Interviewer: The target is an ABC transporter ATP-binding protein from Flavobacterium, possibly just one domain of it: MVKTVIFDMDGVLVDTEPVHYDVSLLQFKDLDITVPDEMYHTFTGNSNKMIYQKIKDNFQLVHEVEELIEAKNKLFIEAFDKKEDLYLMPGVKELIIDLYNNGIQLIVASSSEMAIINKVFERFGLNPYFTHKVSGEDFPESKPNPAIFLKAASYSKAPINECIVIEDSTNGITAAKAAGIFCIAYKGESGTGQDQSKADMVITDFRDLNFEKIKNINA

The starting minibinder is: MAGLRVDPRYLTPGERDMLALYLAMMRFLARQARGADPRDRREYLEWYESSRRAALRILRRARRRSR

A model of the two together, with the target as the first chain:
Amino acid sequence: MVKTVIFDMDGVLVDTEPVHYDVSLLQFKDLDITVPDEMYHTFTGNSNKMIYQKIKDNFQLVHEVEELIEAKNKLFIEAFDKKEDLYLMPGVKELIIDLYNNGIQLIVASSSEMAIINKVFERFGLNPYFTHKVSGEDFPESKPNPAIFLKAASYSKAPINECIVIEDSTNGITAAKAAGIFCIAYKGESGTGQDQSKADMVITDFRDLNFEKIKNINA
Amino acid sequence: MAGLRVDPRYLTPGERDMLALYLAMMRFLARQARGADPRDRREYLEWYESSRRAALRILRRARRRSR
């Protein structure tokens, strides 16, 4: 029986990519660089450390990577606080509440910095339902390395075979499967170029899930 | 890697947690590599080595504090 659900954040709980993209463009303008869209799209699923090291190296920036990340985070928080038309993915909060009320342990594992995870959770009232938040900032390697999901699972009161991951990205799904965890892929309305074929299950609507369906997945 | 030992008092609580994680990951990834087809085996071994290096970095930092 499933006893723990590990959620990815971006593209699963909330679609924050438009905010990330807009603030990235602002930062690139401030740095007087032009990052081609082709290069930008290679960043999906990677940690900020890897992304900004690549930008620093490609554009020969003198800034420290930590400095670049801090600047991006400040811009993100400002833009996020001002963006009124940002919502949780349809049905996901109802699922979270249903799982919580039925005794499922909830953990978030995100490539985003903890400061950003905290802003999202504060805005959408998610903190009461989750026992732990795990940020990719703590890991030198990003997805598809399984480390973040193994860390998230280490907070579970139940064994790893009673955990599931909900993800949307190729690298995130690969990381969950490499960790030995059952993976549900969420394919949102906007659709992406993500290859979700390694997932154990694909959903397009969180309203198709509830506690009864989740608890029996590993049966 | 067996030659690097430190007194646990020189590890922060966060470092103890991460060290335990990386050691457990090494055991898990070695098991996965043995059961995997050749394509997937290479990735498991690479992640094993990455975990070993991360554990060693933690131990070396703690060793420097002990001096």

Designer: Every structure and binding outcome here is a prediction from a modelled interface, not a measurement.

Interviewer: What happens with the binder replacements D17N, M18F and L21R?

Designer: The modelled interaction gets much weaker, and no reliable bound arrangement emerges. In the starting design's first helix, D17 grazes target K151, M18 rests on target F139 and K151, and L21 lies against target L150 and K151. Arginine may bring unwelcome positive charge near that lysine, but the three effects can't be separated. The start remains the working design.

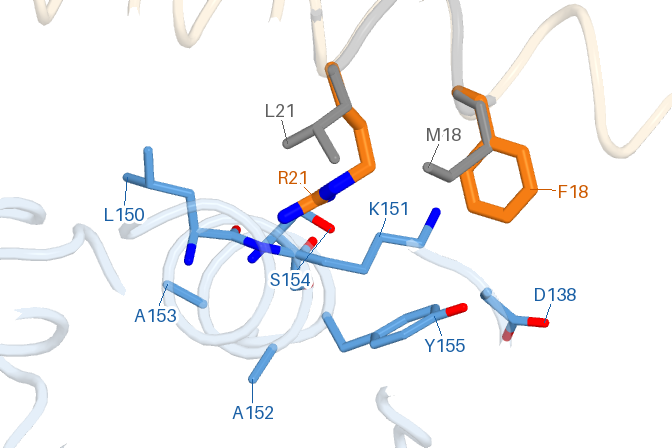
L21R and M18F overlaid on the earlier pose near target L150 and K151, with old side chains gray, new ones orange and target residues blue. Dashes in these pictures mark polar contacts in a single prediction; the discussion ignores those that don't recur across predictions.

Interviewer: What about D17N with L21M and Y44W?

Designer: That is predicted to be very harmful too, with no trustworthy pose. Asparagine removes a negative charge near target K151, methionine puts a more flexible chain against target L150, and tryptophan enlarges the second-helix ring that meets target A178. Any of these could be responsible.

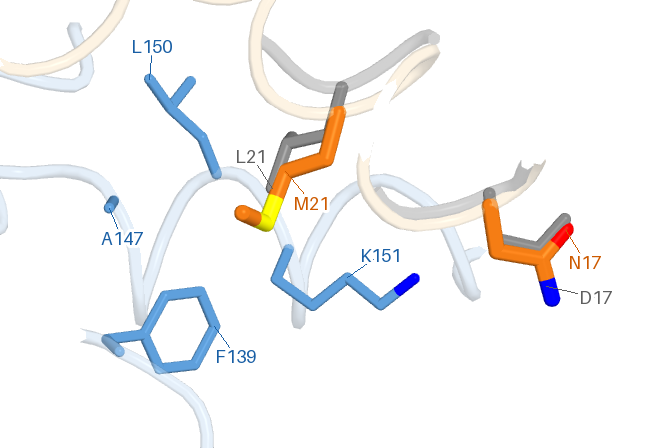
L21M and D17N overlaid on the earlier pose, with target F139, A147, L150 and K151.

Interviewer: And L29A alone?

Designer: It is expected to hurt badly, leaving the binder's placement uncertain. L29, in the first helix, only brushes target P146, so its contacts don't explain the loss. Perhaps the leucine supports the binder's own fold.

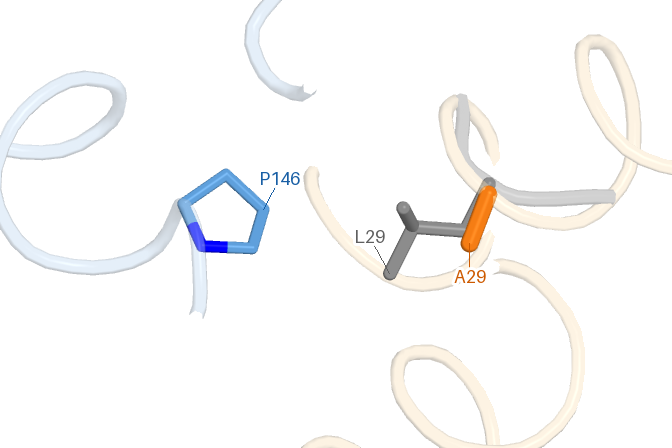
L29A overlaid on the earlier pose beside target P146.

Interviewer: How does D17S with L21I fare?

Designer: Predicted binding falls sharply, and there is no dependable pose. Serine gives up the charge near target K151. Isoleucine is as greasy as leucine but branches closer to the backbone, which may suit the helix or target L150 less well.

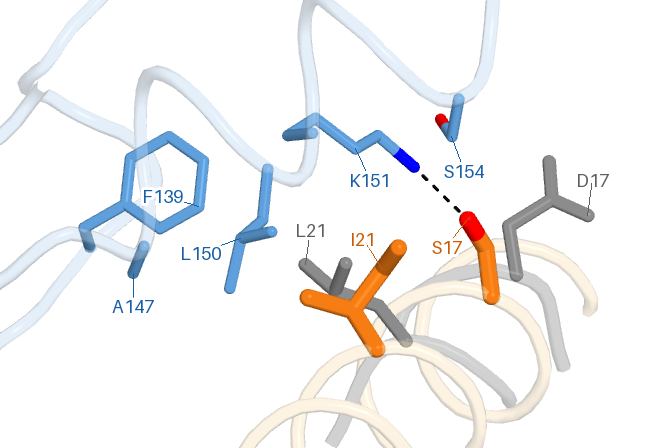
L21I and D17S with target F139, A147, L150, K151 and S154.

Interviewer: What does S50K do?

Designer: It is predicted to be very harmful. S50, in the second helix, hydrogen-bonds to target E141. Lysine might seem a natural partner for glutamate, yet the variant finds no convincing placement. I infer that this spot favors a short hydrogen-bonding group over a long chain.

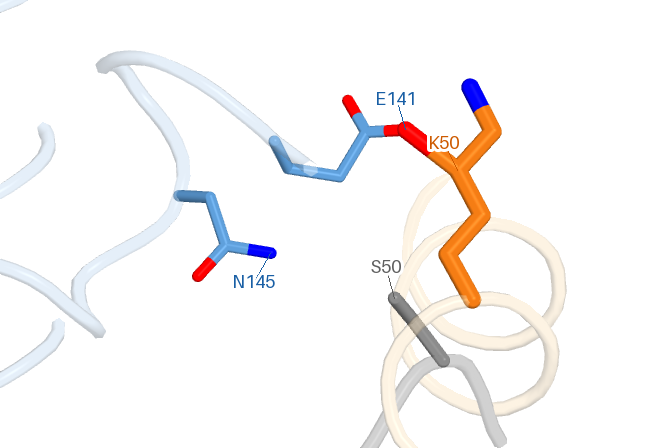
S50K with target E141 and N145.

Interviewer: And L29F?

Designer: The modelled interaction gets weaker. Phenylalanine presses on target P146 and L150, where leucine only skimmed P146, but the binder's Y44 loses its contact with target A178. The ring may gain locally while unsettling the fit nearby. Leucine does better than both the smaller and the larger replacement, and it stays.

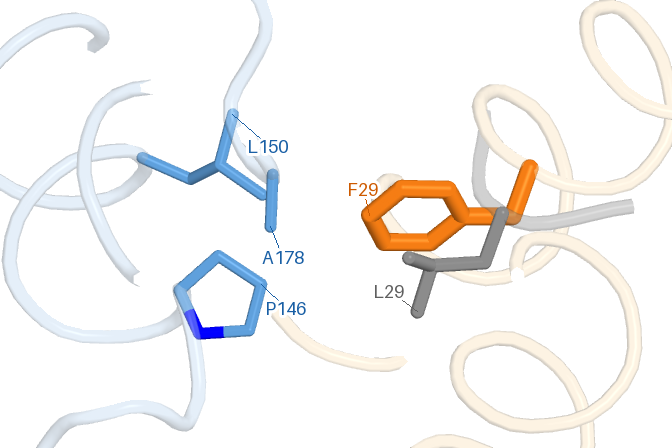
L29F with target P146, L150 and A178.

Interviewer: What comes of L4I, D17E and W47Y together?

Designer: The combination is expected to hurt. Binder position 4, in a loop, has no lasting target contact either way. E17 forms a salt bridge with target K151, which aspartate hardly reached. Y47, in the second helix, keeps tryptophan's contacts with target P144, N145, P146 and A178 and adds a hydrogen bond to the P144 backbone. These gains don't explain the decline, though tryptophan's broader ring may cover that patch better.

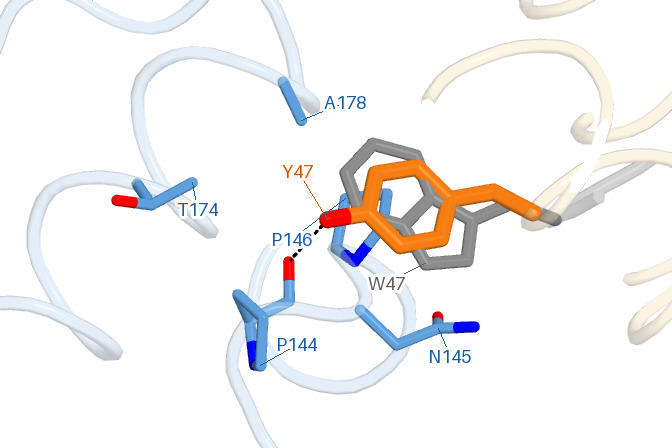
W47Y with target P144, N145, P146 and A178.

Interviewer: Suppose D17E is paired with M25Y?

Designer: The modelled interaction becomes far weaker, without a credible pose. M25, in the first helix, lies against target A147 and L150, where a rigid tyrosine may not fit. Glutamate could reach target K151 in the previous variant, so I suspect the tyrosine, though it isn't tested alone.

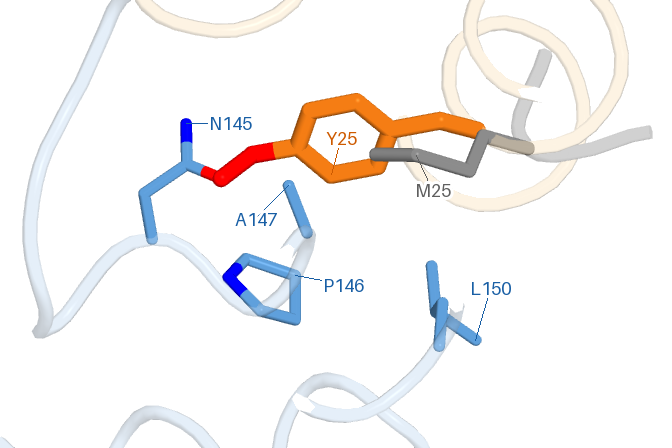
M25Y with target N145, P146, A147 and L150.

Interviewer: How about Y22T, M25G and S50Y?

Designer: They are predicted to be very harmful, and the pose is unresolved. Threonine removes a first-helix ring that lightly touches target F139 and P140. Glycine strips away the side chain facing target A147 and L150 and tends to destabilize helices. Tyrosine puts bulk where serine bonded to target E141. Each is a plausible cost.

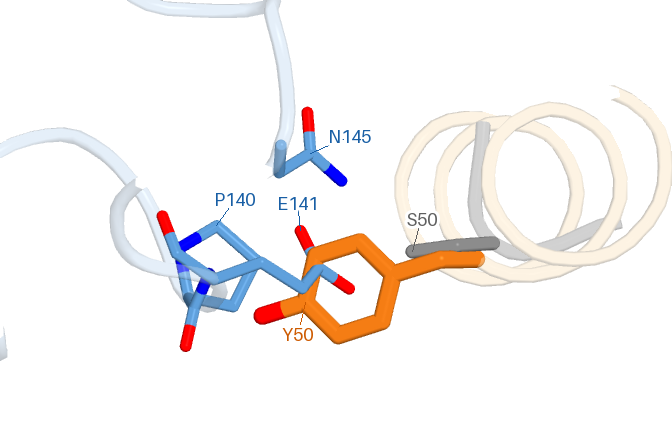
S50Y overlaid on the earlier pose, with target P140, E141 and N145.

Interviewer: And L21A, Y22L and F28L?

Designer: Expect them to hurt greatly, as the prediction settles on no reliable complex. All three shrink side chains on the first helix, at positions facing target L150 and K151, F139 and P140, and A179, respectively. Too little nonpolar surface may remain to seat the helix. The working design is still the start.

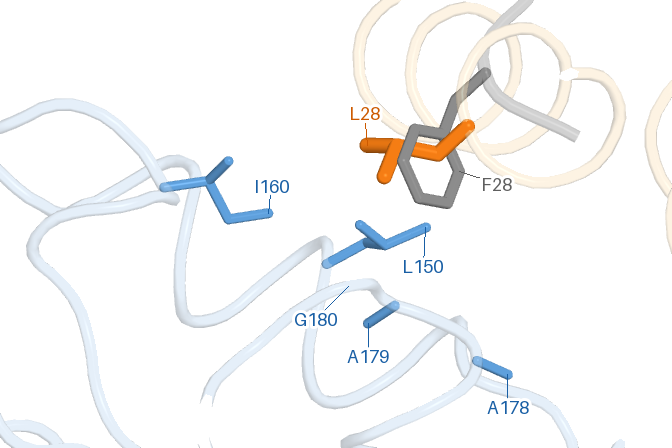
F28L with target L150, A178, A179 and G180.

Interviewer: What about G14N, D17E and M18F?

Designer: This set is predicted to be helpful and becomes the working design. Position 14, in the first helix, makes no stable target contact before or after. The longer E17 forms a salt bridge with target K151 and a hydrogen bond to target Y155. F18 keeps methionine's contacts with target F139 and K151 and adds D138. Extra reach and a broad ring plausibly suit this patch, but D17E and M18F both appear in losing variants too, so the credit belongs to the combination.

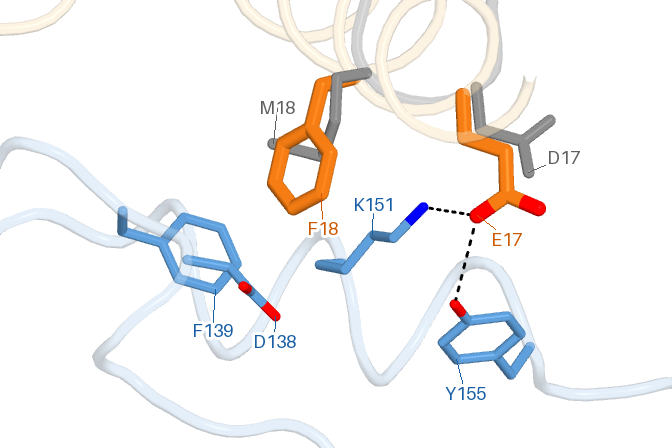
M18F and D17E with target D138, F139, K151 and Y155.

Interviewer: From there, what do Y44A and R57L do?

Designer: The modelled interaction weakens drastically, with no believable pose, so neither is kept. Both sit in the second helix. Alanine removes the ring resting on target A178, and leucine replaces a charged residue that just grazes target P140. Losing the ring seems the likelier cause, but that is unproven.

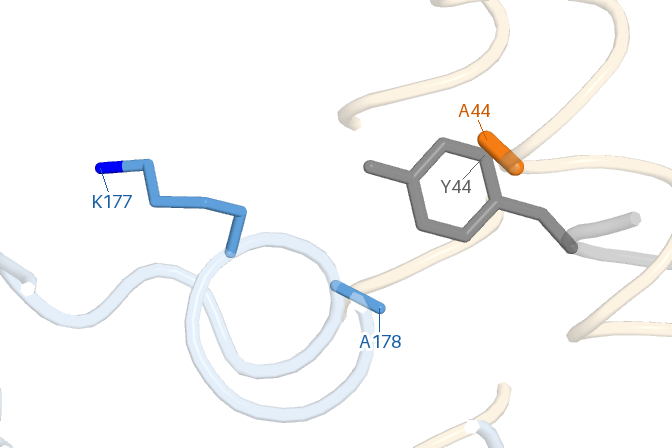
Y44A with target K177 and A178.

Interviewer: And L21F by itself?

Designer: It is expected to help, and it joins the working design. Phenylalanine retains leucine's contacts with target L150 and K151 and extends to F139 and A147, while the binder's M25 gains contact with target P146. The ring appears to fill a nonpolar patch that includes the lysine's hydrocarbon stem. Arginine, methionine, isoleucine and alanine here may all have fitted less well, although each came with other replacements.

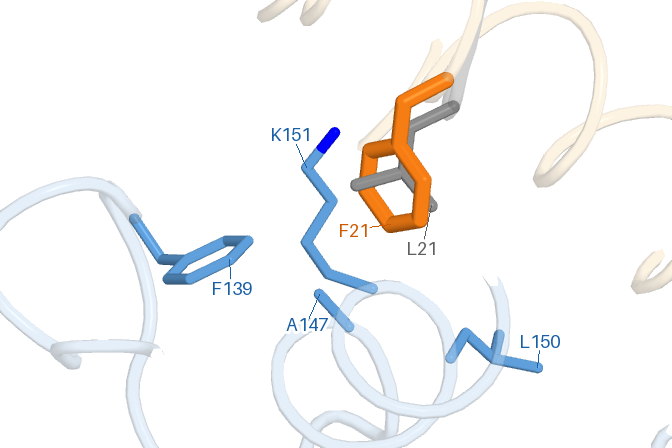
L21F with target F139, A147, L150 and K151.

Interviewer: What is the result of L11M, Y22W and E43N?

Designer: The modelled interaction gets stronger, and all three are carried forward. Y22 only skimmed target D138, F139 and P140, whereas W22 sits against F139, P140 and A147. Binder positions 11, in a loop, and 43, in the second helix, make no persistent target contact before or after. The larger ring is the natural explanation, consistent with the losing variants that shrank it, but indirect effects from the other two remain possible.

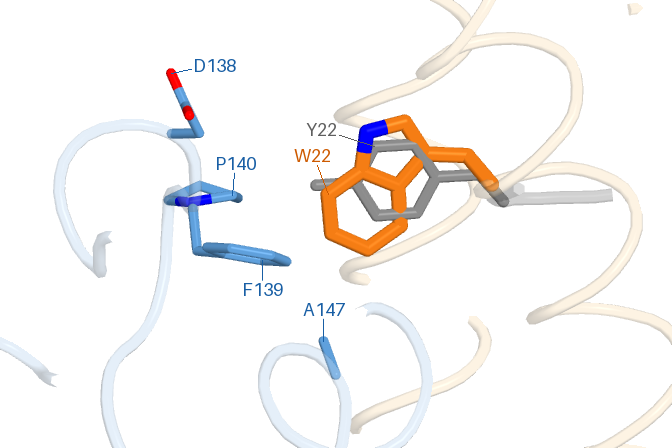
Y22W with target D138, F139, P140 and A147.

Interviewer: What about M25A with L56I?

Designer: The pair is predicted to be helpful and is kept. Methionine lay against target P146, A147 and L150, while alanine merely brushes L150. Position 56, in the second helix, has no steady hold on the target either way. Elsewhere, the binder's Y44 gains a hydrogen bond to the backbone of target A178, and E17 loses its packing against target K151 but keeps the salt bridge. With F21 and W22 now reaching target A147, a small residue may let the binder settle better. Alanine also favors a helix, unlike the glycine tried earlier. L56I could contribute as well.

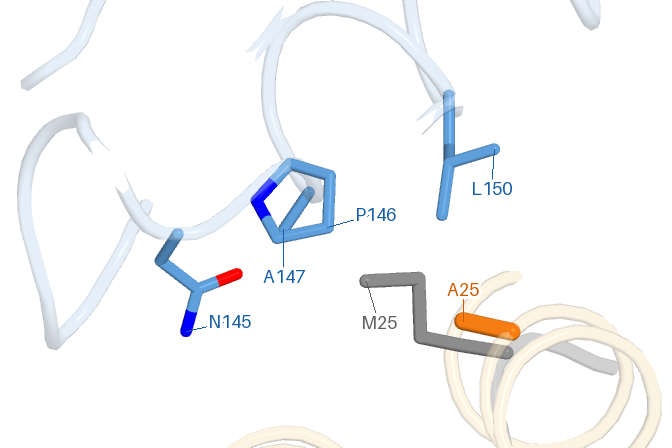
M25A with target N145, P146, A147 and L150.

Interviewer: Which design comes out best overall?

Designer: This latest one, with a confidently modelled interface and predicted binding far stronger than the start's. It carries L11M, G14N, D17E, M18F, L21F, Y22W, M25A, E43N and L56I: MAGLRVDPRYMTPNEREFLAFWLAAMRFLARQARGADPRDRRNYLEWYESSRRAAIRILRRARRRSR

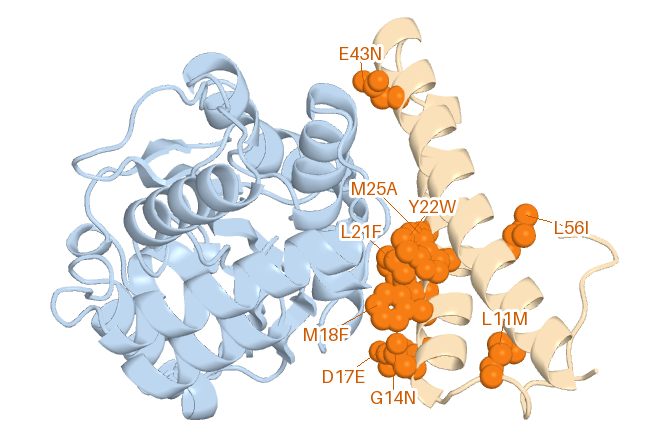
The whole final complex, with the target pale blue, the binder pale orange and side chains that differ from the start as orange spheres.

Interviewer: So what does this target want from a binder?

Designer: The predictions favor aromatic side chains along the first helix. The binder's F18, F21 and W22 gather around target F139 and between them cover P140, A147, L150 and K151, while F28 meets target L150 and A179. Among the helpful replacements, only L21F is isolated. At the edge of this cluster, binder position 17 suits an acid long enough to reach target K151 and Y155.

On the second helix, they favor keeping W47 across target P144 to P146 and A178, and Y44 for packing and hydrogen bonding at target A178. Target E141 takes a hydrogen bond from the binder's small S50 and, in the final model, a salt bridge from its R53.

They favor alanine at binder position 25 once the neighboring rings are in place, and leucine at 29. They argue against long or bulky residues at 50 and, less certainly, against tyrosine or glycine at 25 and shrinking the interface rings. Added contacts alone do not guarantee stronger predicted binding, so each replacement has to be judged with its neighbors.